# Side-chain swaps in a nanobody against a YlxR domain-containing protein

The target was a YlxR domain-containing protein from Bacillota.

Target sequence: MKTKKVPMRMCLSCRTMKPKKDLIRIVLSQDNKVLMDLTGKKNGRGAYICDDLECFLKAKKSRNIERTFSVVNDDIIYNDLEEYINRKR

Starting nanobody, numbered sequentially along the chain: QLQLVESGGGLVQPGGSLRLSCEASGSSISIYSMAWYRQAPGKQRELVAWIFSAGSALYADSVKGRFTISRDNAKNTVYLQMNSLRPEDTAIYYCAAKDLSRPGSYEHWGKGTPVTVSS

In silico complex, binder last:
Amino acid sequence: MKTKKVPMRMCLSCRTMKPKKDLIRIVLSQDNKVLMDLTGKKNGRGAYICDDLECFLKAKKSRNIERTFSVVNDDIIYNDLEEYINRKR
Amino acid sequence: QLQLVESGGGLVQPGGSLRLSCEASGSSISIYSMAWYRQAPGKQRELVAWIFSAGSALYADSVKGRFTISRDNAKNTVYLQMNSLRPEDTAIYYCAAKDLSRPGSYEHWGKGTPVTVSS
């Protein structure tokens, strides 16, 4: 029996390839808002970040999500990401 | 100060549907993450669904595919559409708002609305 390859994506902060299931998908909505795609099914180009605080803090400090999607000053996505990442505590 | 009032609970047969509402007053919910929790008699309160400020949603495995959380910031209201209801969904359902100044904490809770799923 042939095992299926695990989908891999790159984290926008640490630039490491990781299984997609270990990453948070972020998409640009039609309203030009950046939001988490927790189902993996939202339309549009996505970017990925590790589900861990270190990669999140790097992204927040560098504002690399805004740069990735060419949007300005989106504190909401960072607040939502932090809240999601801290859900495990 | 933010206050939350749940409504829409009741008695429903298995396989039925209910839509819960959580109306907020005192403040806009637009900056809050909002959640539905439930507590059955003798059990711990458990997260059912969570909707983030930008509208992303997370669900408990037991309700995934059957329940949908949504928000209408213009009406200052959060909804829980519950389909394909089962007896194990019987509980008091609570709306909660997350304090964004303190991650991981909910500051505001409603009083709850009871849901009974029974023949």

All structures and binding effects described here were predicted by computation, not measured in a laboratory.

## CDR2 and CDR3 side chains

The first mutant combined S53M in the binder's CDR2 with R102N in CDR3, and it was a better predicted binder than the start. M53 kept the backbone hydrogen bond to target D80 and added packing against target I76, a natural partner for a flexible, nonpolar side chain. Neither residue at position 102 made a lasting target contact. Methionine was therefore the likelier contributor, although the swaps were not separated. Both were carried forward in the incumbent, the best design so far.

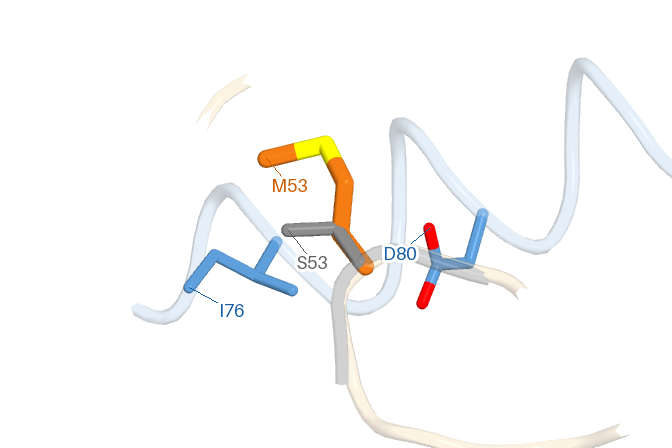
S53M beside target I76 and D80, with the old side chain in gray, the new one in orange and target residues in blue. Dashes in these pictures mark polar contacts in a single prediction; the description keeps to bonds found in a majority of the models.

Pairing F52Y with A54F, both in CDR2, gave a far poorer predicted binder than the incumbent. F52 had nestled among target M36, D80, E83 and Y84, while A54 had made a backbone hydrogen bond to target D80. The mutant could not be placed reliably on the target. Enlarging two nearby residues may have overcrowded the site, but neither could be blamed individually.

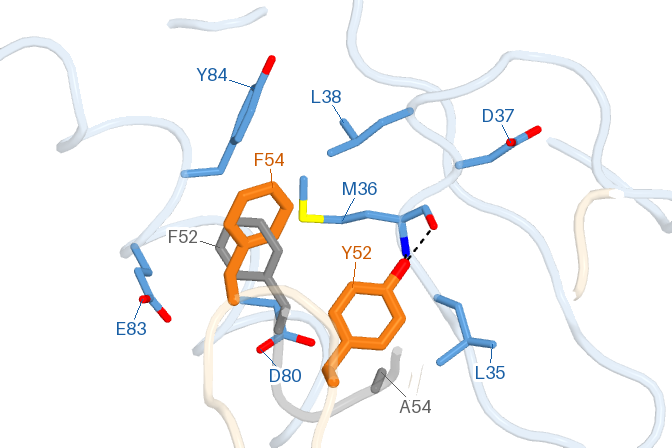
F52Y and A54F with the surrounding target residues, including M36, D80, E83 and Y84.

With S56Y in CDR2, the nanobody became a much poorer predicted binder. The serine had hydrogen-bonded to the backbone of target M36 and rested against target M36 and L38. No dependable binding arrangement emerged for tyrosine. It also carries a hydroxyl, but at the far end of a large ring, probably too distant to serve the same backbone partner.

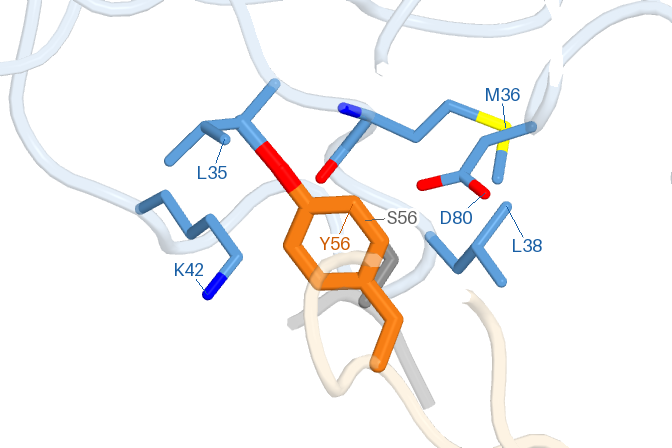
S56Y with target L35, M36, L38, K42 and D80.

## CDR1 and the residues along CDR2

A mutant carrying S33T in CDR1 and S56G in CDR2 was a far poorer predicted binder. In the incumbent, S33 had hydrogen-bonded to target E83, and S56 to the backbone of target M36. The mutant's position on the target was uncertain. Glycine removed a hydroxyl and may have loosened the loop, whereas threonine kept its hydroxyl but added a methyl branch. Either change, or both, could have been responsible.

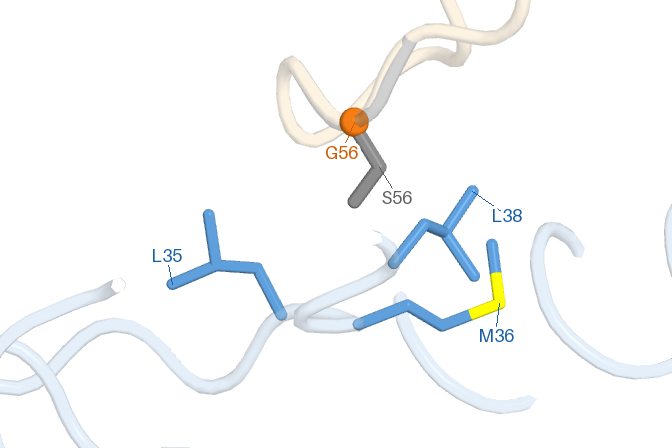
S56G near target L35, M36 and L38, with the mutant overlaid on the incumbent's pose.

The CDR2 swap L58Q produced a much poorer predicted binder. Leucine had lain against target Y84, and with glutamine there was no trustworthy model of the complex. A branched hydrocarbon suits an aromatic neighbor, whereas an amide is costly to bury without hydrogen-bond partners. This suggested that the position needed nonpolar character.

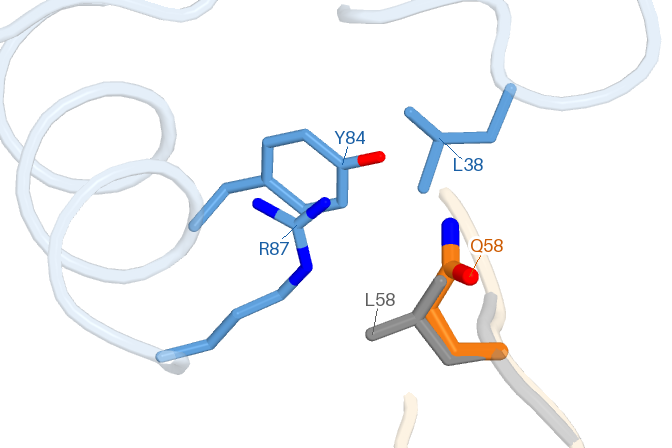
L58Q superimposed on the incumbent's pose, with target L38, Y84 and R87.

S33K, in CDR1, made the design a far poorer predicted binder. Serine's hydrogen-bond partner had been target E83, so a lysine might have been expected to offer a salt bridge. Instead, the mutant found no well-defined placement. The long side chain probably did not fit where a short hydroxyl had reached: opposite charges help only when the geometry lets them meet.

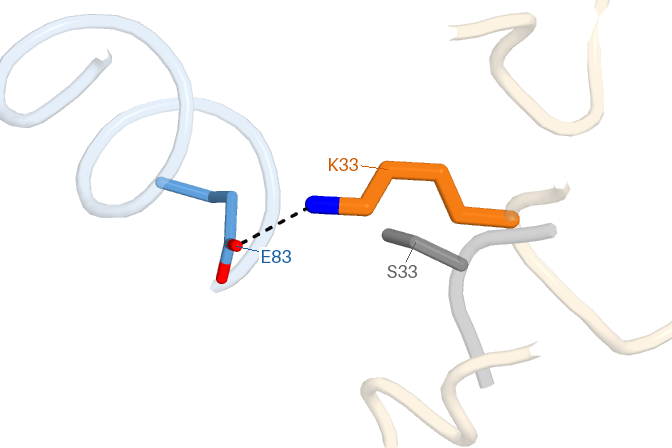
S33K and target E83.

A much poorer predicted binder resulted from F52E in CDR2. The phenyl ring had been surrounded by target M36, D80, E83 and Y84, and the glutamate mutant could not be positioned with any certainty. The swap removed a broad nonpolar surface and put a negative charge at a site flanked by acidic target residues, so lost packing and repulsion were both plausible causes.

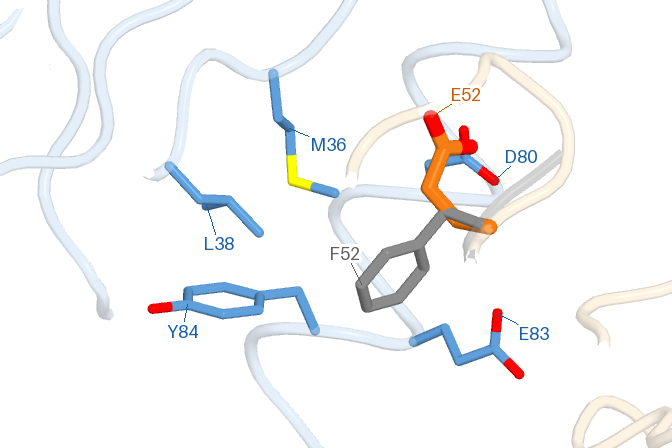
F52E laid over the incumbent's pose, among target M36, L38, D80, E83 and Y84.

The W50T mutant, altered at the start of CDR2, was a far poorer predicted binder. Tryptophan had leaned on target E83, while threonine gave no reliable bound structure. An indole ring can cover the hydrocarbon stem of a charged side chain, and the much smaller threonine probably could not span that distance.

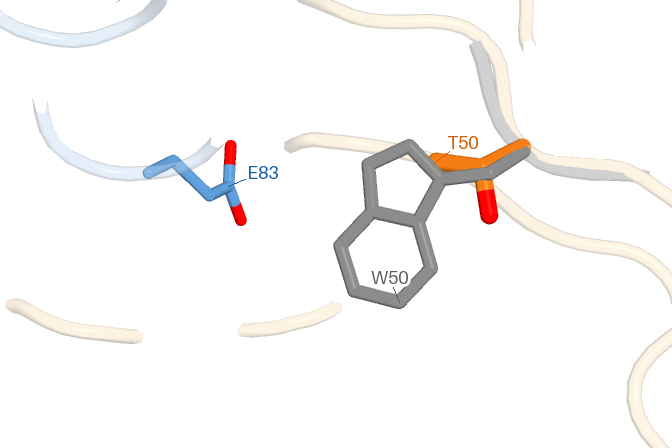
W50T beside target E83, with the mutant placed on the incumbent's pose.

## The edges of CDR2 and CDR3

The CDR2 swap A57L yielded a better predicted binder. Like the alanine before it, the leucine only grazed target L38. Elsewhere, binder K98 gained packing against target E83, and binder S56 lost its packing against target L38. These small rearrangements did not clearly explain the gain. A57L joined S53M and R102N in the incumbent.

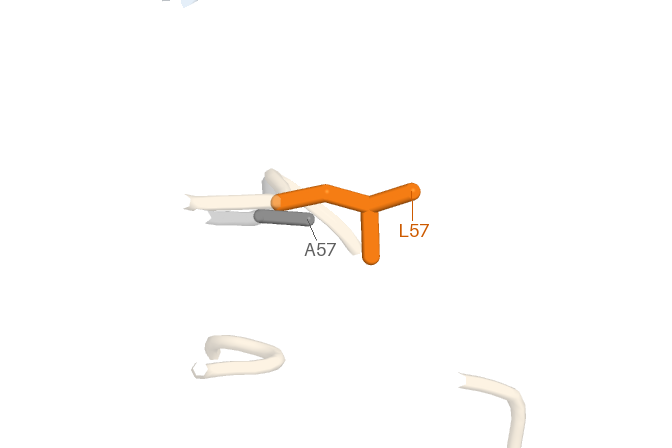
A57L, with no target residue near enough to be drawn.

With D99R in CDR3, the nanobody was a better predicted binder, and this mutant became the incumbent. Aspartate had made no persistent target contact, and arginine only brushed target E83. Its neighbor L100 gained packing against target E82, while binder K98 lost its contact with target E83. Reversing a negative charge near this acidic helix may have helped even without a salt bridge, as may a small adjustment of the loop.

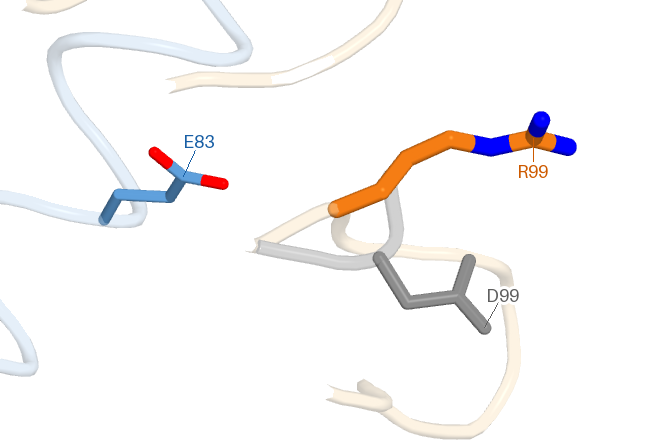
D99R and target E83.

## Binder position 52 and the target helix

F52W, in CDR2, gave a far poorer predicted binder. Tryptophan retained phenylalanine's contacts with target M36, D80, E83 and Y84, and also reached target L38. However, binder A54 no longer rested on target L35, nor binder L58 on target Y84. The larger ring seemed to make room for itself at its neighbors' expense, which showed why a swap has to be judged across the whole interface.

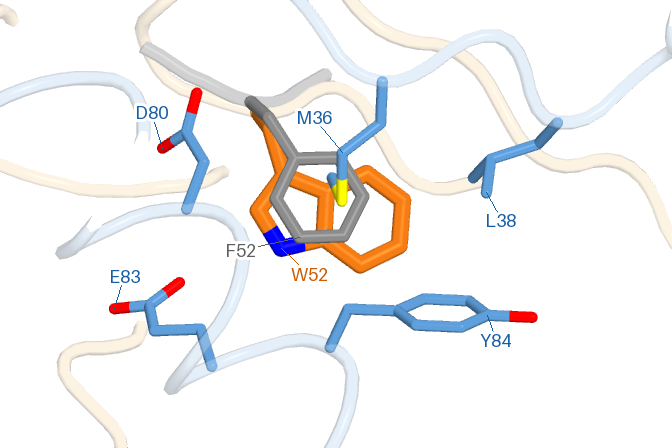
F52W among target M36, L38, D80, E83 and Y84.

Made on its own, F52Y left the design a much poorer predicted binder. Tyrosine touched the same target residues as phenylalanine, namely M36, D80, E83 and Y84, so the contacts did not account for the loss. The only chemical difference was a hydroxyl, which may have been costly to bury in a snug site without a good hydrogen-bond partner.

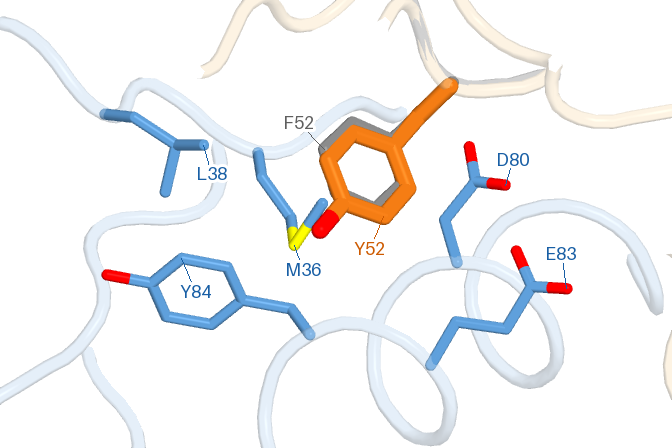
F52Y with target M36, L38, D80, E83 and Y84.

## Along CDR3

The L100Y mutant was neither a clearly better nor a clearly poorer predicted binder. Leucine had lain against target E82 and E83. Tyrosine kept those contacts, reached target N86, and added a hydrogen bond to target R89 and a backbone one to target E83. Binder R99 also gained a backbone hydrogen bond to target E83, and binder F52 met target L38, but binder S33 lost its hydrogen bond to target E83. The gains and the loss may have offset each other, and the incumbent kept L100.

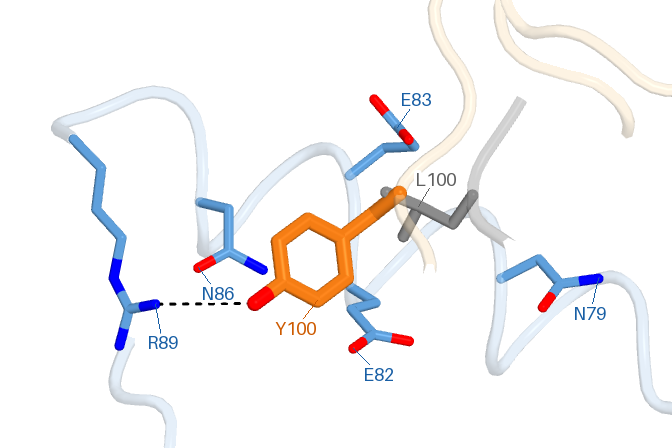
L100Y beside target N79, E82, E83, N86 and R89.

After N102Q in CDR3, the design was about as good a predicted binder as before. Neither asparagine nor the slightly longer glutamine held a steady contact with the target, consistent with a conservative change outside the contact surface. N102 stayed.

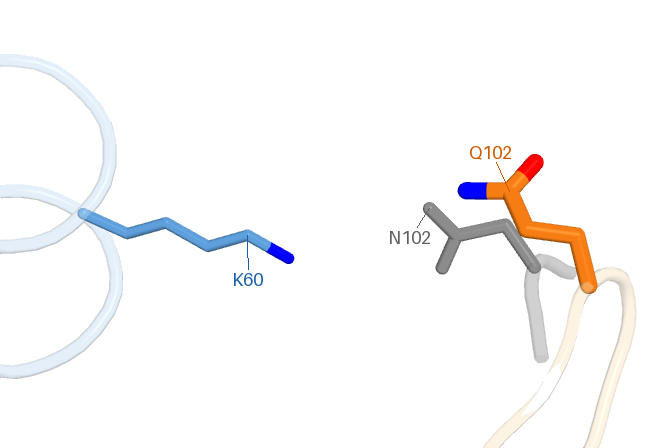
N102Q with target K60.

## CDR2 and CDR3 across the target's strand and helix

Combining S56H in CDR2 with R99N in CDR3 produced a far poorer predicted binder. Histidine lost serine's hydrogen bond to the backbone of target M36 and made only glancing contact with target M36, L38 and K42. Binder A54 also lost its packing against target L35. N99 skimmed target N79 and E83, without the positive charge that arginine had held near E83. The disturbance along the strand was a plausible cause, but the two effects could not be separated.

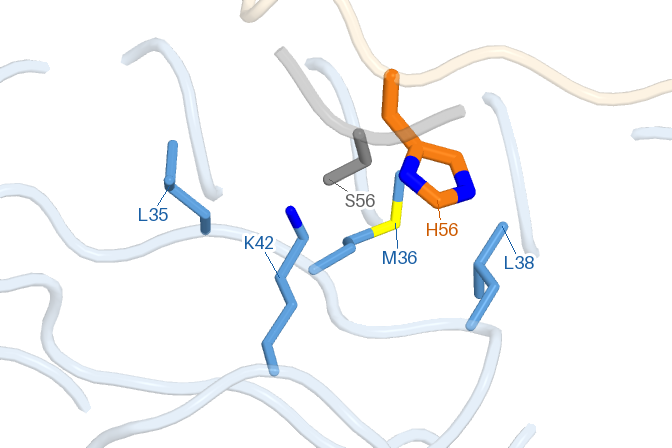
S56H near target L35, M36, L38 and K42.

The CDR2 pair F52Y and M53N made a much poorer predicted binder. Y52 kept the ring's usual partners, and N53 kept both the contact with target I76 and the backbone hydrogen bond to target D80, but not methionine's contact with target N79. The nanobody shifted on the target, with W50 losing its packing against target E83 and A54 against target L35. Since F52Y alone had been very costly, asparagine's share remained unknown.

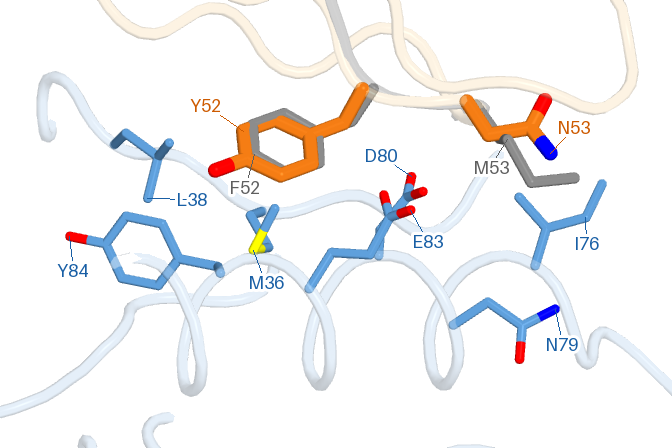
F52Y and M53N with target M36, L38, I76, N79, D80, E83 and Y84.

S56V, in CDR2, was a poorer predicted binder than the incumbent. Valine sat against target M36 and L38 but had no hydroxyl to replace serine's hydrogen bond to the M36 backbone. Binder A54 again lost its packing against target L35. The drop was smaller than for the other mutants involving position 56, perhaps because a compact side chain could still pack there, though this apparently did not make up for the lost interactions.

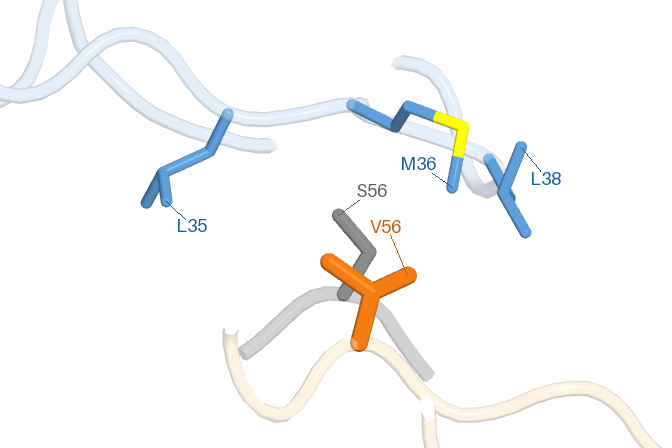
S56V beside target L35, M36 and L38.

Introducing F52R into CDR2 gave a far poorer predicted binder. Phenylalanine had contacted target M36 and Y84 as well as the acidic D80 and E83, yet arginine yielded no convincing placement despite its complementary charge. Taken with F52E, this suggested that the site called for a well-fitted nonpolar group and tolerated neither sign of charge.

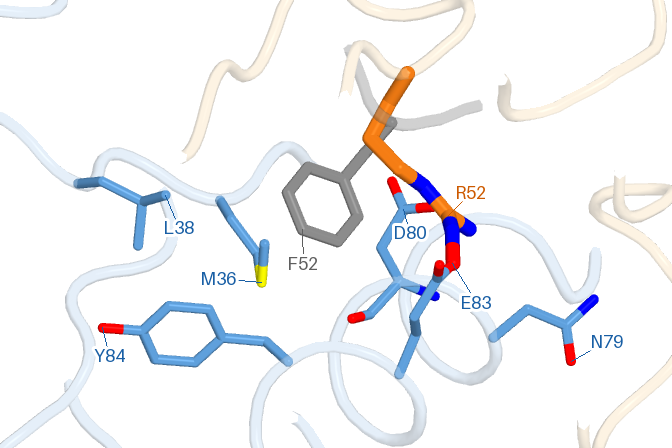
F52R among target M36, L38, N79, D80, E83 and Y84.

Together, F52Y and M53L in CDR2 resulted in a much poorer predicted binder. Tyrosine again matched phenylalanine's contacts. Leucine preserved the packing against target I76 and the backbone hydrogen bond to target D80, but lacked methionine's contact with target N79. F52Y could have accounted for the loss by itself, so the result showed only that leucine did not rescue it.

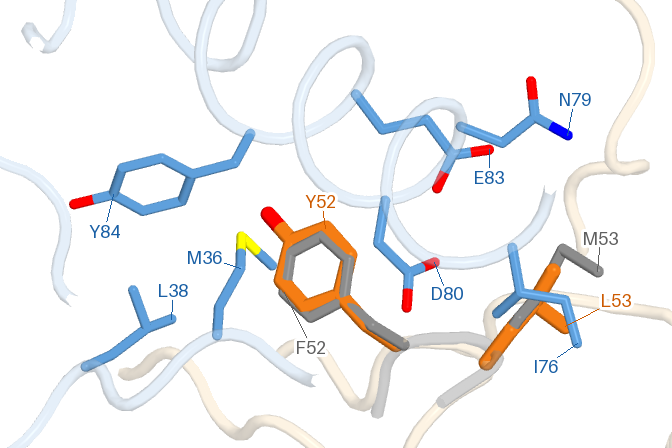
F52Y and M53L with target M36, L38, I76, N79, D80, E83 and Y84.

## The whole interface

The best design overall carried S53M, A57L, D99R and R102N. It was a far better predicted binder than the start, and its interface was modelled with confidence.

Final sequence: QLQLVESGGGLVQPGGSLRLSCEASGSSISIYSMAWYRQAPGKQRELVAWIFMAGSLLYADSVKGRFTISRDNAKNTVYLQMNSLRPEDTAIYYCAAKRLSNPGSYEHWGKGTPVTVSS

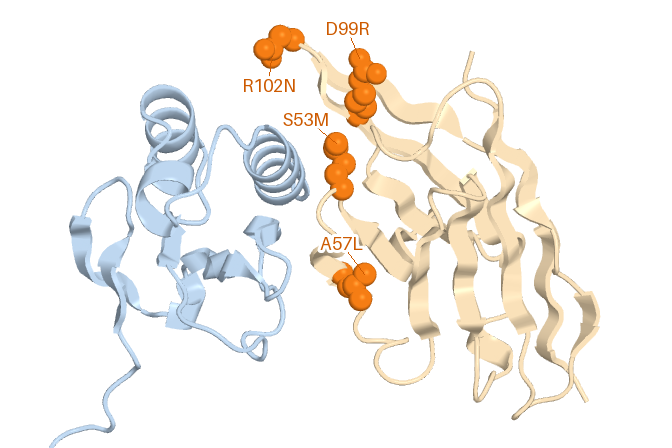
The final complex, with the target in pale blue, the binder in pale orange and the side chains that differ from the start as orange spheres.

The predictions favored a binder whose CDR2 bridged the target's strand at L35 and M36 and its helix from I76 to R87. At the center they favored phenylalanine at binder position 52, with a broad W50 against target E83 and R87 and a nonpolar L58 against target Y84. Small binder residues supplied hydrogen bonds: S33 to target E83, S56 to the backbone of target M36, and A54 through a backbone bond to target D80.

Around that core, the preferred design placed M53 against target I76 and N79, with its own backbone bond to target D80, although that swap's benefit was seen only alongside R102N. The predictions preferred leucine to alanine at binder position 57 and arginine to aspartate at 99. They accepted leucine or tyrosine at 100, against target E82 and E83, and either amide at 102. They disfavored a charge, a hydroxyl or a larger ring at 52, lysine at 33, a small threonine at 50, a polar glutamine at 58, and giving up the short hydroxyl side chain at 56.